Student: A phenylalanine in one of the target's loops lies against two helices of a 65-residue minibinder. The target is a GIY-YIG domain-containing protein from Clostridium, possibly just one domain of it.

Target: MNKLEEKKCYKEYHKNYYKENKEYFKDYYKNYYLKNKEKMKENHQKYLDSNKGEFVYFHLDKDGEVLYVGSYLDRPIEERQSAHLTGNSNLKMTAEEYKEKYGLDKIIYKDYFGFMFNLDELHFVENYFIEKYKPILNKVRPKFNEDNFALKKEGLEYMAEAMFIQEFDMGKYFKGDVA

Starting binder: SREEERRTEEEVKRYIREVAREGDKPPPEREYRFADEMSEKYPDNPEIQFYVRILRGLLELYSSR

Structure prediction before any mutation:
Amino acid sequence: MNKLEEKKCYKEYHKNYYKENKEYFKDYYKNYYLKNKEKMKENHQKYLDSNKGEFVYFHLDKDGEVLYVGSYLDRPIEERQSAHLTGNSNLKMTAEEYKEKYGLDKIIYKDYFGFMFNLDELHFVENYFIEKYKPILNKVRPKFNEDNFALKKEGLEYMAEAMFIQEFDMGKYFKGDVA
Amino acid sequence: SREEERRTEEEVKRYIREVAREGDKPPPEREYRFADEMSEKYPDNPEIQFYVRILRGLLELYSSR
């Protein structure tokens, strides 16, 4: 597994951080995911069965554009996505409606459980990605108070980008469509 | 040794949290040495390698800037 950003020049930091993390993220995630798929699934399921997560998740269209960014603290990722995909969330669409109206294709997420983000920090990371991707379905920004951060802001941004992606299995929400 | 590897992964995460909490606090030689030792001891553990990489990235972020 083999490679981030601040004081000297904010402009240089922001530019380099984005470039390096974008390429690293894409290449690393692809290779790591493909190589470690089954082991990661087993380890993650064990975690969900015994502990709560610290999630930021992304709803993607078929072109990979980010439709919606959300976060979920101390609860299972499936609980939040089930609400989104059965019409029981602020998005107010079933999975079929979501696919038809906006082209929903994939849900991915990052689990920050080992970093122990508090709620303000998790909301900051959610907002960081909302600002980055400007998803069309996010109408309201998460609220957070930086005075409550235990971790430095630049470190939060680095860690936000550095965590690997996992995919949420949407299959059961499209049973009639997947055949 | 799976338990040992799990404990090591958690310890690397603890170092990550400490570095992220403290920021640009010099000198991070202990943390770099820890990262190197864990990388060398567990070369075939992808989770440890991944978190060591995050730790090094944070150290670089704060040490140079």
């Amino acid at each position: 597994m083999n490679k981030l950003e601040e004081k000297k020049c904010y402009k240089e930091y922001h530019k380099n951080y984005y470039k390096e993390n974008k390429e690293y993220f894409k290449d690393y995630y692809k290779n790591y995911y493909l190589k470690n798929k089954e082991k990661m699934k087993e380890n993650h399921q064990k975690y969900l069965d015994s502990n709560k997560g610290e999630f930021v998740y992304f709803h993607l269209d078929k072109d990979g554009e980010v439709l919606y960014v959300g976060s979920y603290l101390d609860r299972p990722i499936e609980e939040r996505q089930s609400a989104h995909l059965t019409g029981n969330s602020n998005l107010k669409m079933t999975a079929e409606e979501y696919k038809e109206k906006y082209g929903l294709d994939k849900i991915i997420y990052k689990d920050y459980f080992g970093f122990m983000f508090n709620l303000d920090e998790l909301h900051f990371v959610e907002n960081y990605f909302i600002e980055k991707y400007k998803p069309i379905l996010n109408k309201v920004r998460p609220k957070f108070n930086e005075d409550n951060f235990a971790l430095k802001k630049e470190g939060l941004e680095y860690m936000a980008e550095a965590m690997f992606i996992q995919e949420f299995d949407m299959g059961k929400y499209f049973k009639g469509d997947v055949a | 040794s799976r338990e040992e590897e799990r404990r090591t992964e958690e310890e690397v995460k603890r170092y990550i949290r400490e570095v992220a909490r403290e920021g640009d606090k010099p000198p991070p030689e202990r943390e770099y040495r820890f990262a190197d030792e864990m990388s060398e001891k567990y070369p075939d553990n992808p989770e440890i390698q991944f978190y060591v990489r995050i730790l090094r990235g944070l150290l670089e972020l704060y040490s140079s800037r």

How do they meet?

Tutor: That phenylalanine is F115, contacted by the binder's I16 and R17 on helix 1 and Y51 and I54 on helix 3. Helix 3 also runs along the target from E154 to F164. All structures and outcomes here are computed, with no experiment behind them. Each variant is compared with the parent, the best design so far.

Student: Is R65Q bad news for binding?

Tutor: No, the prediction is neutral. Neither arginine nor glutamine at the binder's tail holds a steady contact with the target, although the pose shifts. The parent stays.

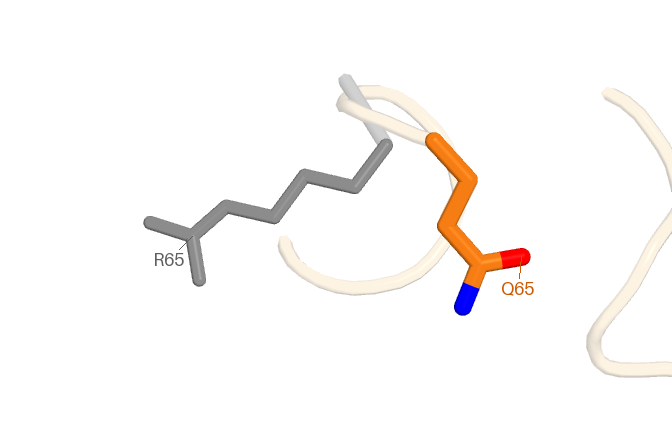
R65Q with no target residue nearby and the old binder overlaid on the new pose; close-ups show old side chains in gray, new ones in orange and target residues in blue. Here and below, any dashes link polar atoms that lie close in one sampled model; the description keeps to bonds found in a majority of the models.

Student: Suppose we introduce E47K and L58F. What happens?

Tutor: Predicted binding falls sharply, and no reliable pose emerges. Both sit on helix 3, where E47 has no steady target contact but L58 nestles against the target's G155, Y158 and M159. A rigid ring may not fit there, though the charge reversal could also contribute.

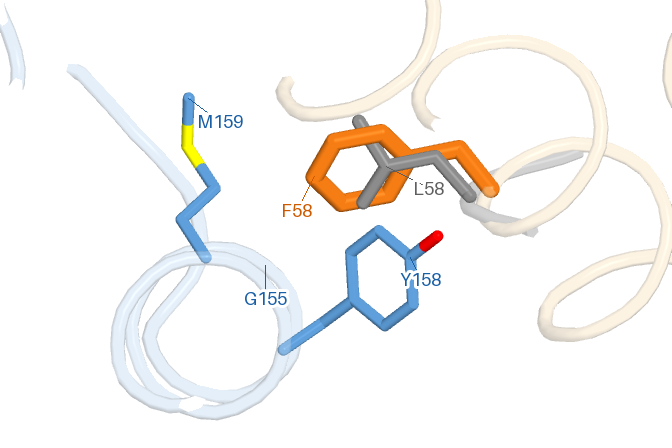
L58F beside the target's G155, Y158 and M159.

Student: Would E31A make the binder worse or better?

Tutor: Worse, in the prediction. The pose moves, yet neither side chain at this helix 2 position steadily touches the target, so the contacts don't explain the loss.

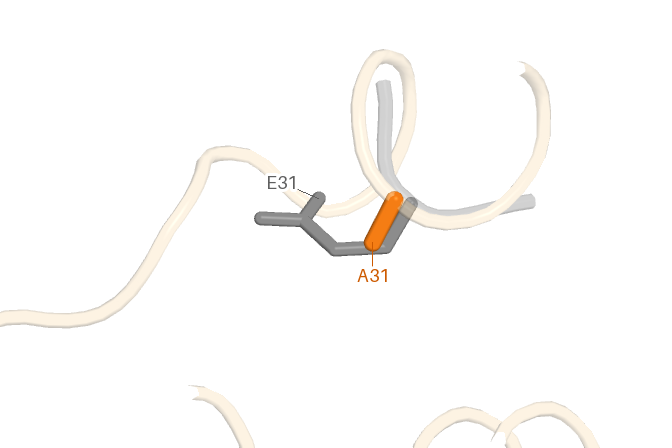
E31A, with no target residue close enough to draw.

Student: Does I54R with L61E outperform the parent?

Tutor: No, it is predicted to do far worse, without a dependable pose. On helix 3, I54 rests on the target's F115 and A162, and L61 on its E154. Arginine would put a charge in a greasy patch, and glutamate would face a like charge. Either could be responsible.

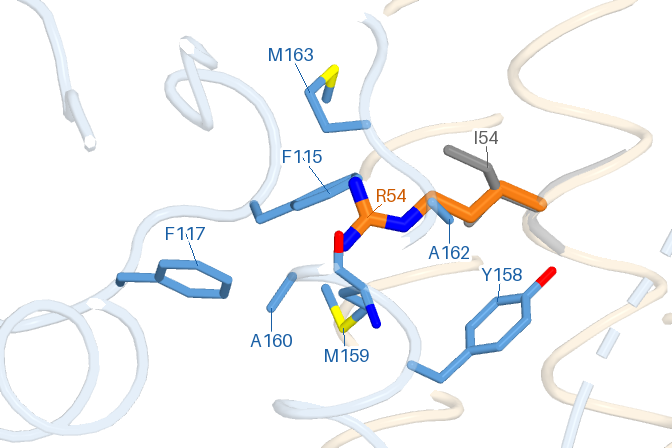
I54R overlaid on the earlier pose, near the target's F115, Y158, M159, A162 and M163.

Student: Is R14L bad for binding?

Tutor: No, predicted binding rises. R14 on helix 1 has no steady partner, whereas leucine grazes the target's M116. The pose shifts, and the binder's I54 loses contact with F115. A nonpolar neighbor plausibly suits methionine, though so light a touch may not explain the whole gain. This variant becomes the parent.

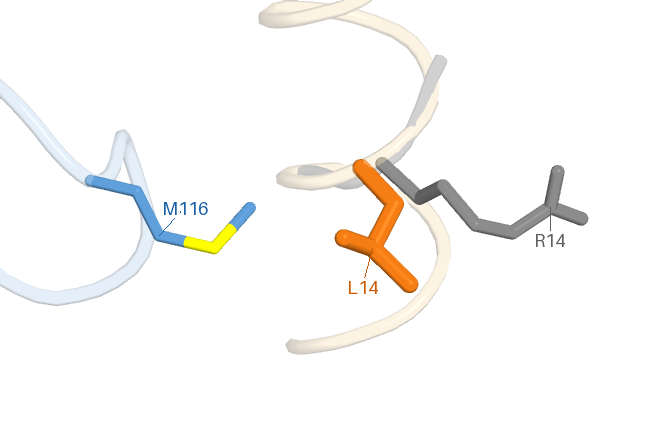
R14L beside the target's M116.

Student: What happens if R65Q goes into this parent?

Tutor: Predicted binding stays put. Where arginine has no steady contact, glutamine brushes the target's E154, and the binder's Y62 picks up packing against K152. Neither seems to count for much, and the parent is unchanged.

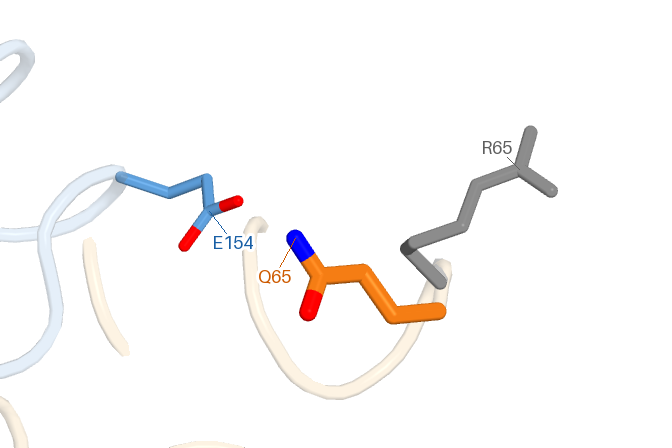
R65Q beside the target's E154.

Student: Would Y62F together with R65Q be worse or better?

Tutor: Better, as modelled. Y62 on helix 3 hydrogen-bonds to the target's G155 backbone; phenylalanine gives that up and packs against K152 and G155. Position 65 has no steady contact before or after. Since R65Q alone is neutral on the same parent, Y62F probably supplies the gain, perhaps because a plain ring settles more easily against glycine and lysine's carbon chain. Both substitutions carry forward.

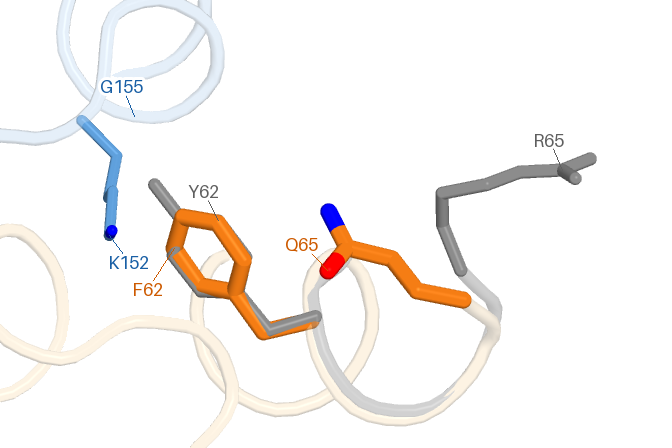
Y62F and R65Q with the target's K152 and G155, the old binder overlaid on the new pose.

Student: Is it fair to say I16L with E22S beats the parent?

Tutor: No, it is predicted to fall far short. On helix 1, leucine still meets the target's F115, and serine skims K152 as glutamate does. The losses lie elsewhere: the binder's K13 drops its hydrogen bond to the F113 backbone, and L58 and F62 come off G155. Isoleucine's shape may help seat both helices, but E22S could share the blame.

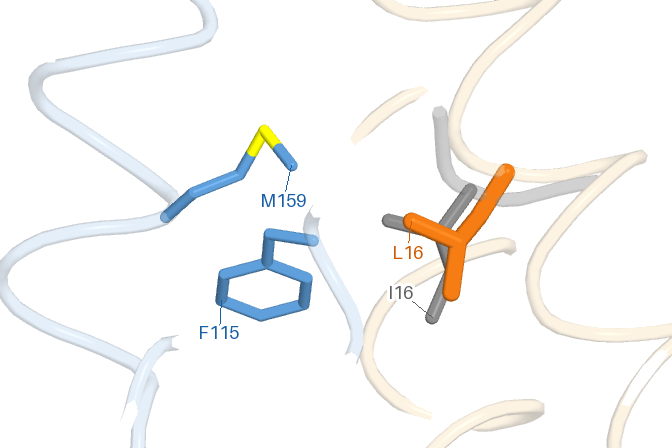
I16L with the target's F115 and M159.

Student: Are E47Q and L58Q bad news?

Tutor: Yes, predicted binding suffers. Position 47 still has no steady partner, while Q58 keeps the target's Y158 but loses G155 and M159. In the shifted pose, the binder's E10, I16 and F62 gain contacts with L48, M159 and E154 respectively, without making up the loss. Together with L58F, this suggests the spot suits leucine's size and greasiness, though both variants also change E47.

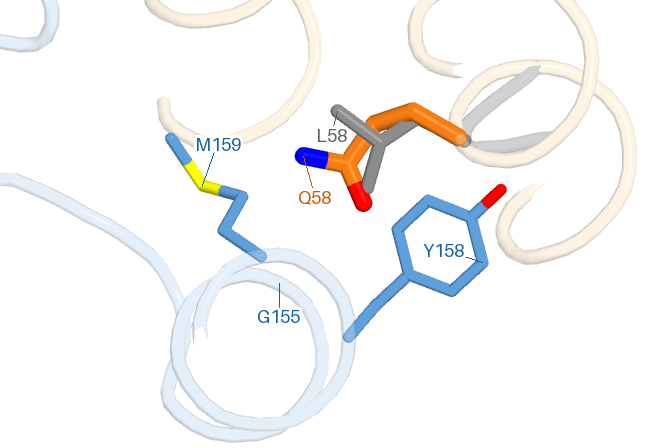
L58Q with the target's G155, Y158 and M159, the old binder overlaid on the new pose.

Student: Say we introduce R6W and F50I. What does binding do?

Tutor: It decreases in the prediction. Position 6 on helix 1 has no steady contact either way. On helix 3, F50 spans the target's M163 and F164, but isoleucine reaches only F164. As the pose shifts, the binder's I54 picks up M163 and Y51 loses F115. The larger ring may be needed to span that surface, though its effect isn't isolated.

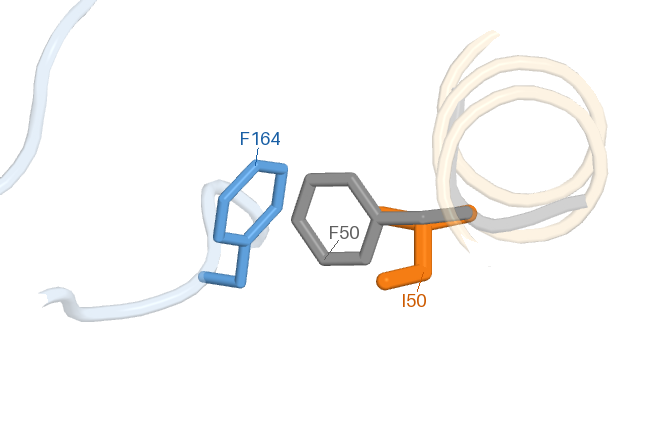
F50I with the target's F164, the old binder overlaid on the new pose.

Student: Would R17V with E29K leave the binder worse or better?

Tutor: Better, by the prediction. In the parent, R17 on helix 1 hydrogen-bonds to the backbone of the target's F115 and M116 and leans on M116 and L151. Valine simply packs against F115. Position 29 on helix 2 has no steady contact as either residue, but the pose shifts, and the target's E154 gains a salt bridge from the binder's K25 and packing from F62. Compact nonpolar packing may help, as may extra positive charge near K25; the two can't be separated. Both join the parent.

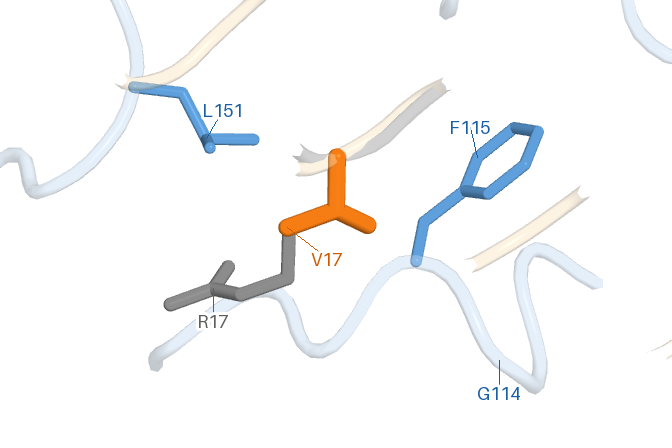
R17V with the target's G114, F115 and L151, the old binder overlaid on the new pose.

Student: Does R30L with F34N outperform that parent?

Tutor: No, it is predicted to be much weaker, with no trustworthy pose. Neither helix 2 residue steadily touches the target in the parent, so the contacts give no explanation. Replacing a large aromatic with asparagine might unsettle the binder's own fold.

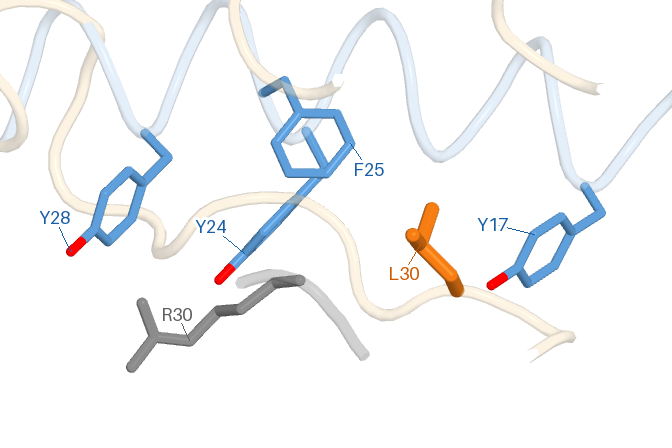
R30L overlaid on the earlier pose, with the target's Y17, Y24, F25 and Y28.

Student: Do R6K and L14V spell trouble for binding?

Tutor: Yes, predicted binding drops steeply and the pose becomes uncertain. R6 has no steady contact, and L14 only grazes the target's M40 and M116. Valine is shorter and less helix-friendly than leucine or the original arginine, which may matter here, but such faint contacts hardly explain so large a fall.

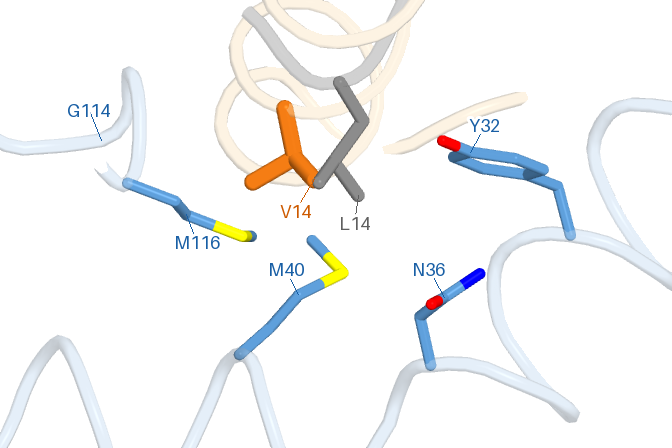
L14V overlaid on the earlier pose, with the target's Y32, N36, M40, G114 and M116.

Student: What happens with E10A and I16K?

Tutor: Predicted binding decreases greatly, and no convincing pose is found. E10 on helix 1 just reaches the target's H44, while I16 sits against F115 and M159. Burying lysine's charge between those nonpolar side chains is the likelier cause, though E10A may contribute.

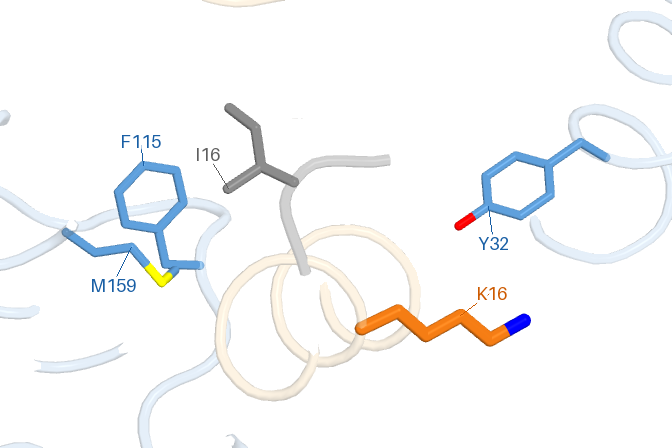
I16K overlaid on the earlier pose, with the target's Y32, F115 and M159.

Student: Would E11A with Y15T be worse or better?

Tutor: Far worse in the prediction, with no settled pose. Neither helix 1 residue holds a steady target contact in the parent, so the interface doesn't account for it. Tyrosine may support the binder's fold in a way threonine cannot.

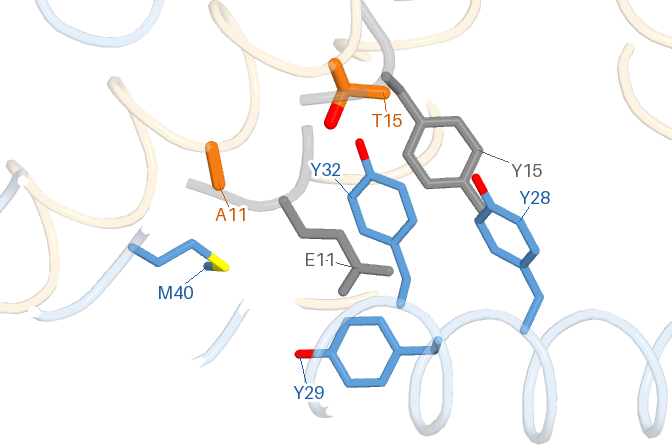
Y15T and E11A overlaid on the earlier pose, with the target's Y28, Y29, Y32 and M40.

Student: Is it true that E10L with K13R outperforms the parent?

Tutor: No, it is predicted to underperform badly. Leucine loses glutamate's faint touch on the target's H44. At position 13, also on helix 1, arginine keeps lysine's hydrogen bond to the F113 backbone but loses its packing on G114, and the pose shifts. Its broader tip may fit poorly against this loop. Still, both variants that replace E10 fare badly, so that glutamate could matter too.

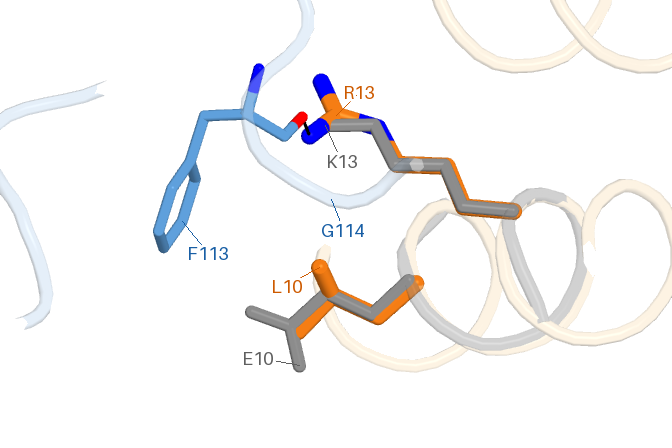
K13R and E10L with the target's F113 and G114, the old binder overlaid on the new pose.

Student: Which design comes out best overall?

Tutor: The one carrying R14L, R17V, E29K, Y62F and R65Q. It is predicted to bind far better than the starting design, with a confidently modelled interface.

Final binder: SREEERRTEEEVKLYIVEVAREGDKPPPKREYRFADEMSEKYPDNPEIQFYVRILRGLLELFSSQ

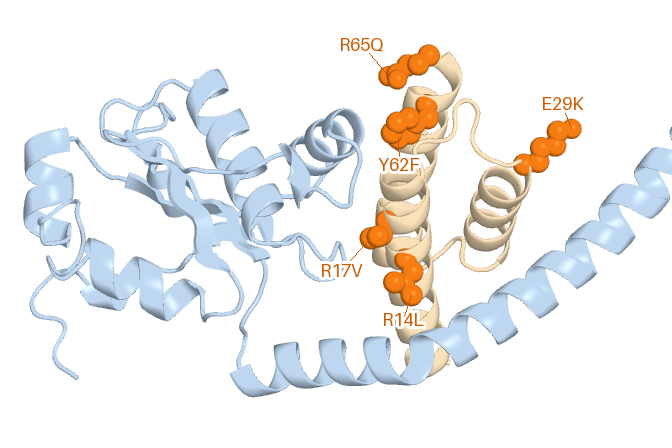
The final complex, with the target pale blue, the binder pale orange and side chains that differ from the start as orange spheres.

Student: So what does this target want from a binder?

Tutor: The predictions favor a mostly nonpolar face around the target's F115, supplied by the binder's I16, V17 and Y51, with L14 beside M116. Along helix 3, they favor an aromatic F50 over the target's M163 and F164, aliphatic I54 on A162, and L58 against G155, Y158 and M159. Farther along, L61 meets E154, and phenylalanine at 62 covers K152, E154 and G155.

Polar contacts complete the interface. The binder's K13 bonds to the target's F113 backbone, A20 pairs backbone to backbone with K152 while its methyl rests on L151, and K25 forms a salt bridge with E154. The tail accepts arginine or glutamine.

The predictions argue against charge at binder positions 16, 54 and 61, a ring or polar group at 58, and smaller residues at 14 and 50, though all of that comes from paired substitutions. They also favor caution with near matches such as I16L and K13R, and keeping Y15, E31 and F34 even though those make no steady contact with the target.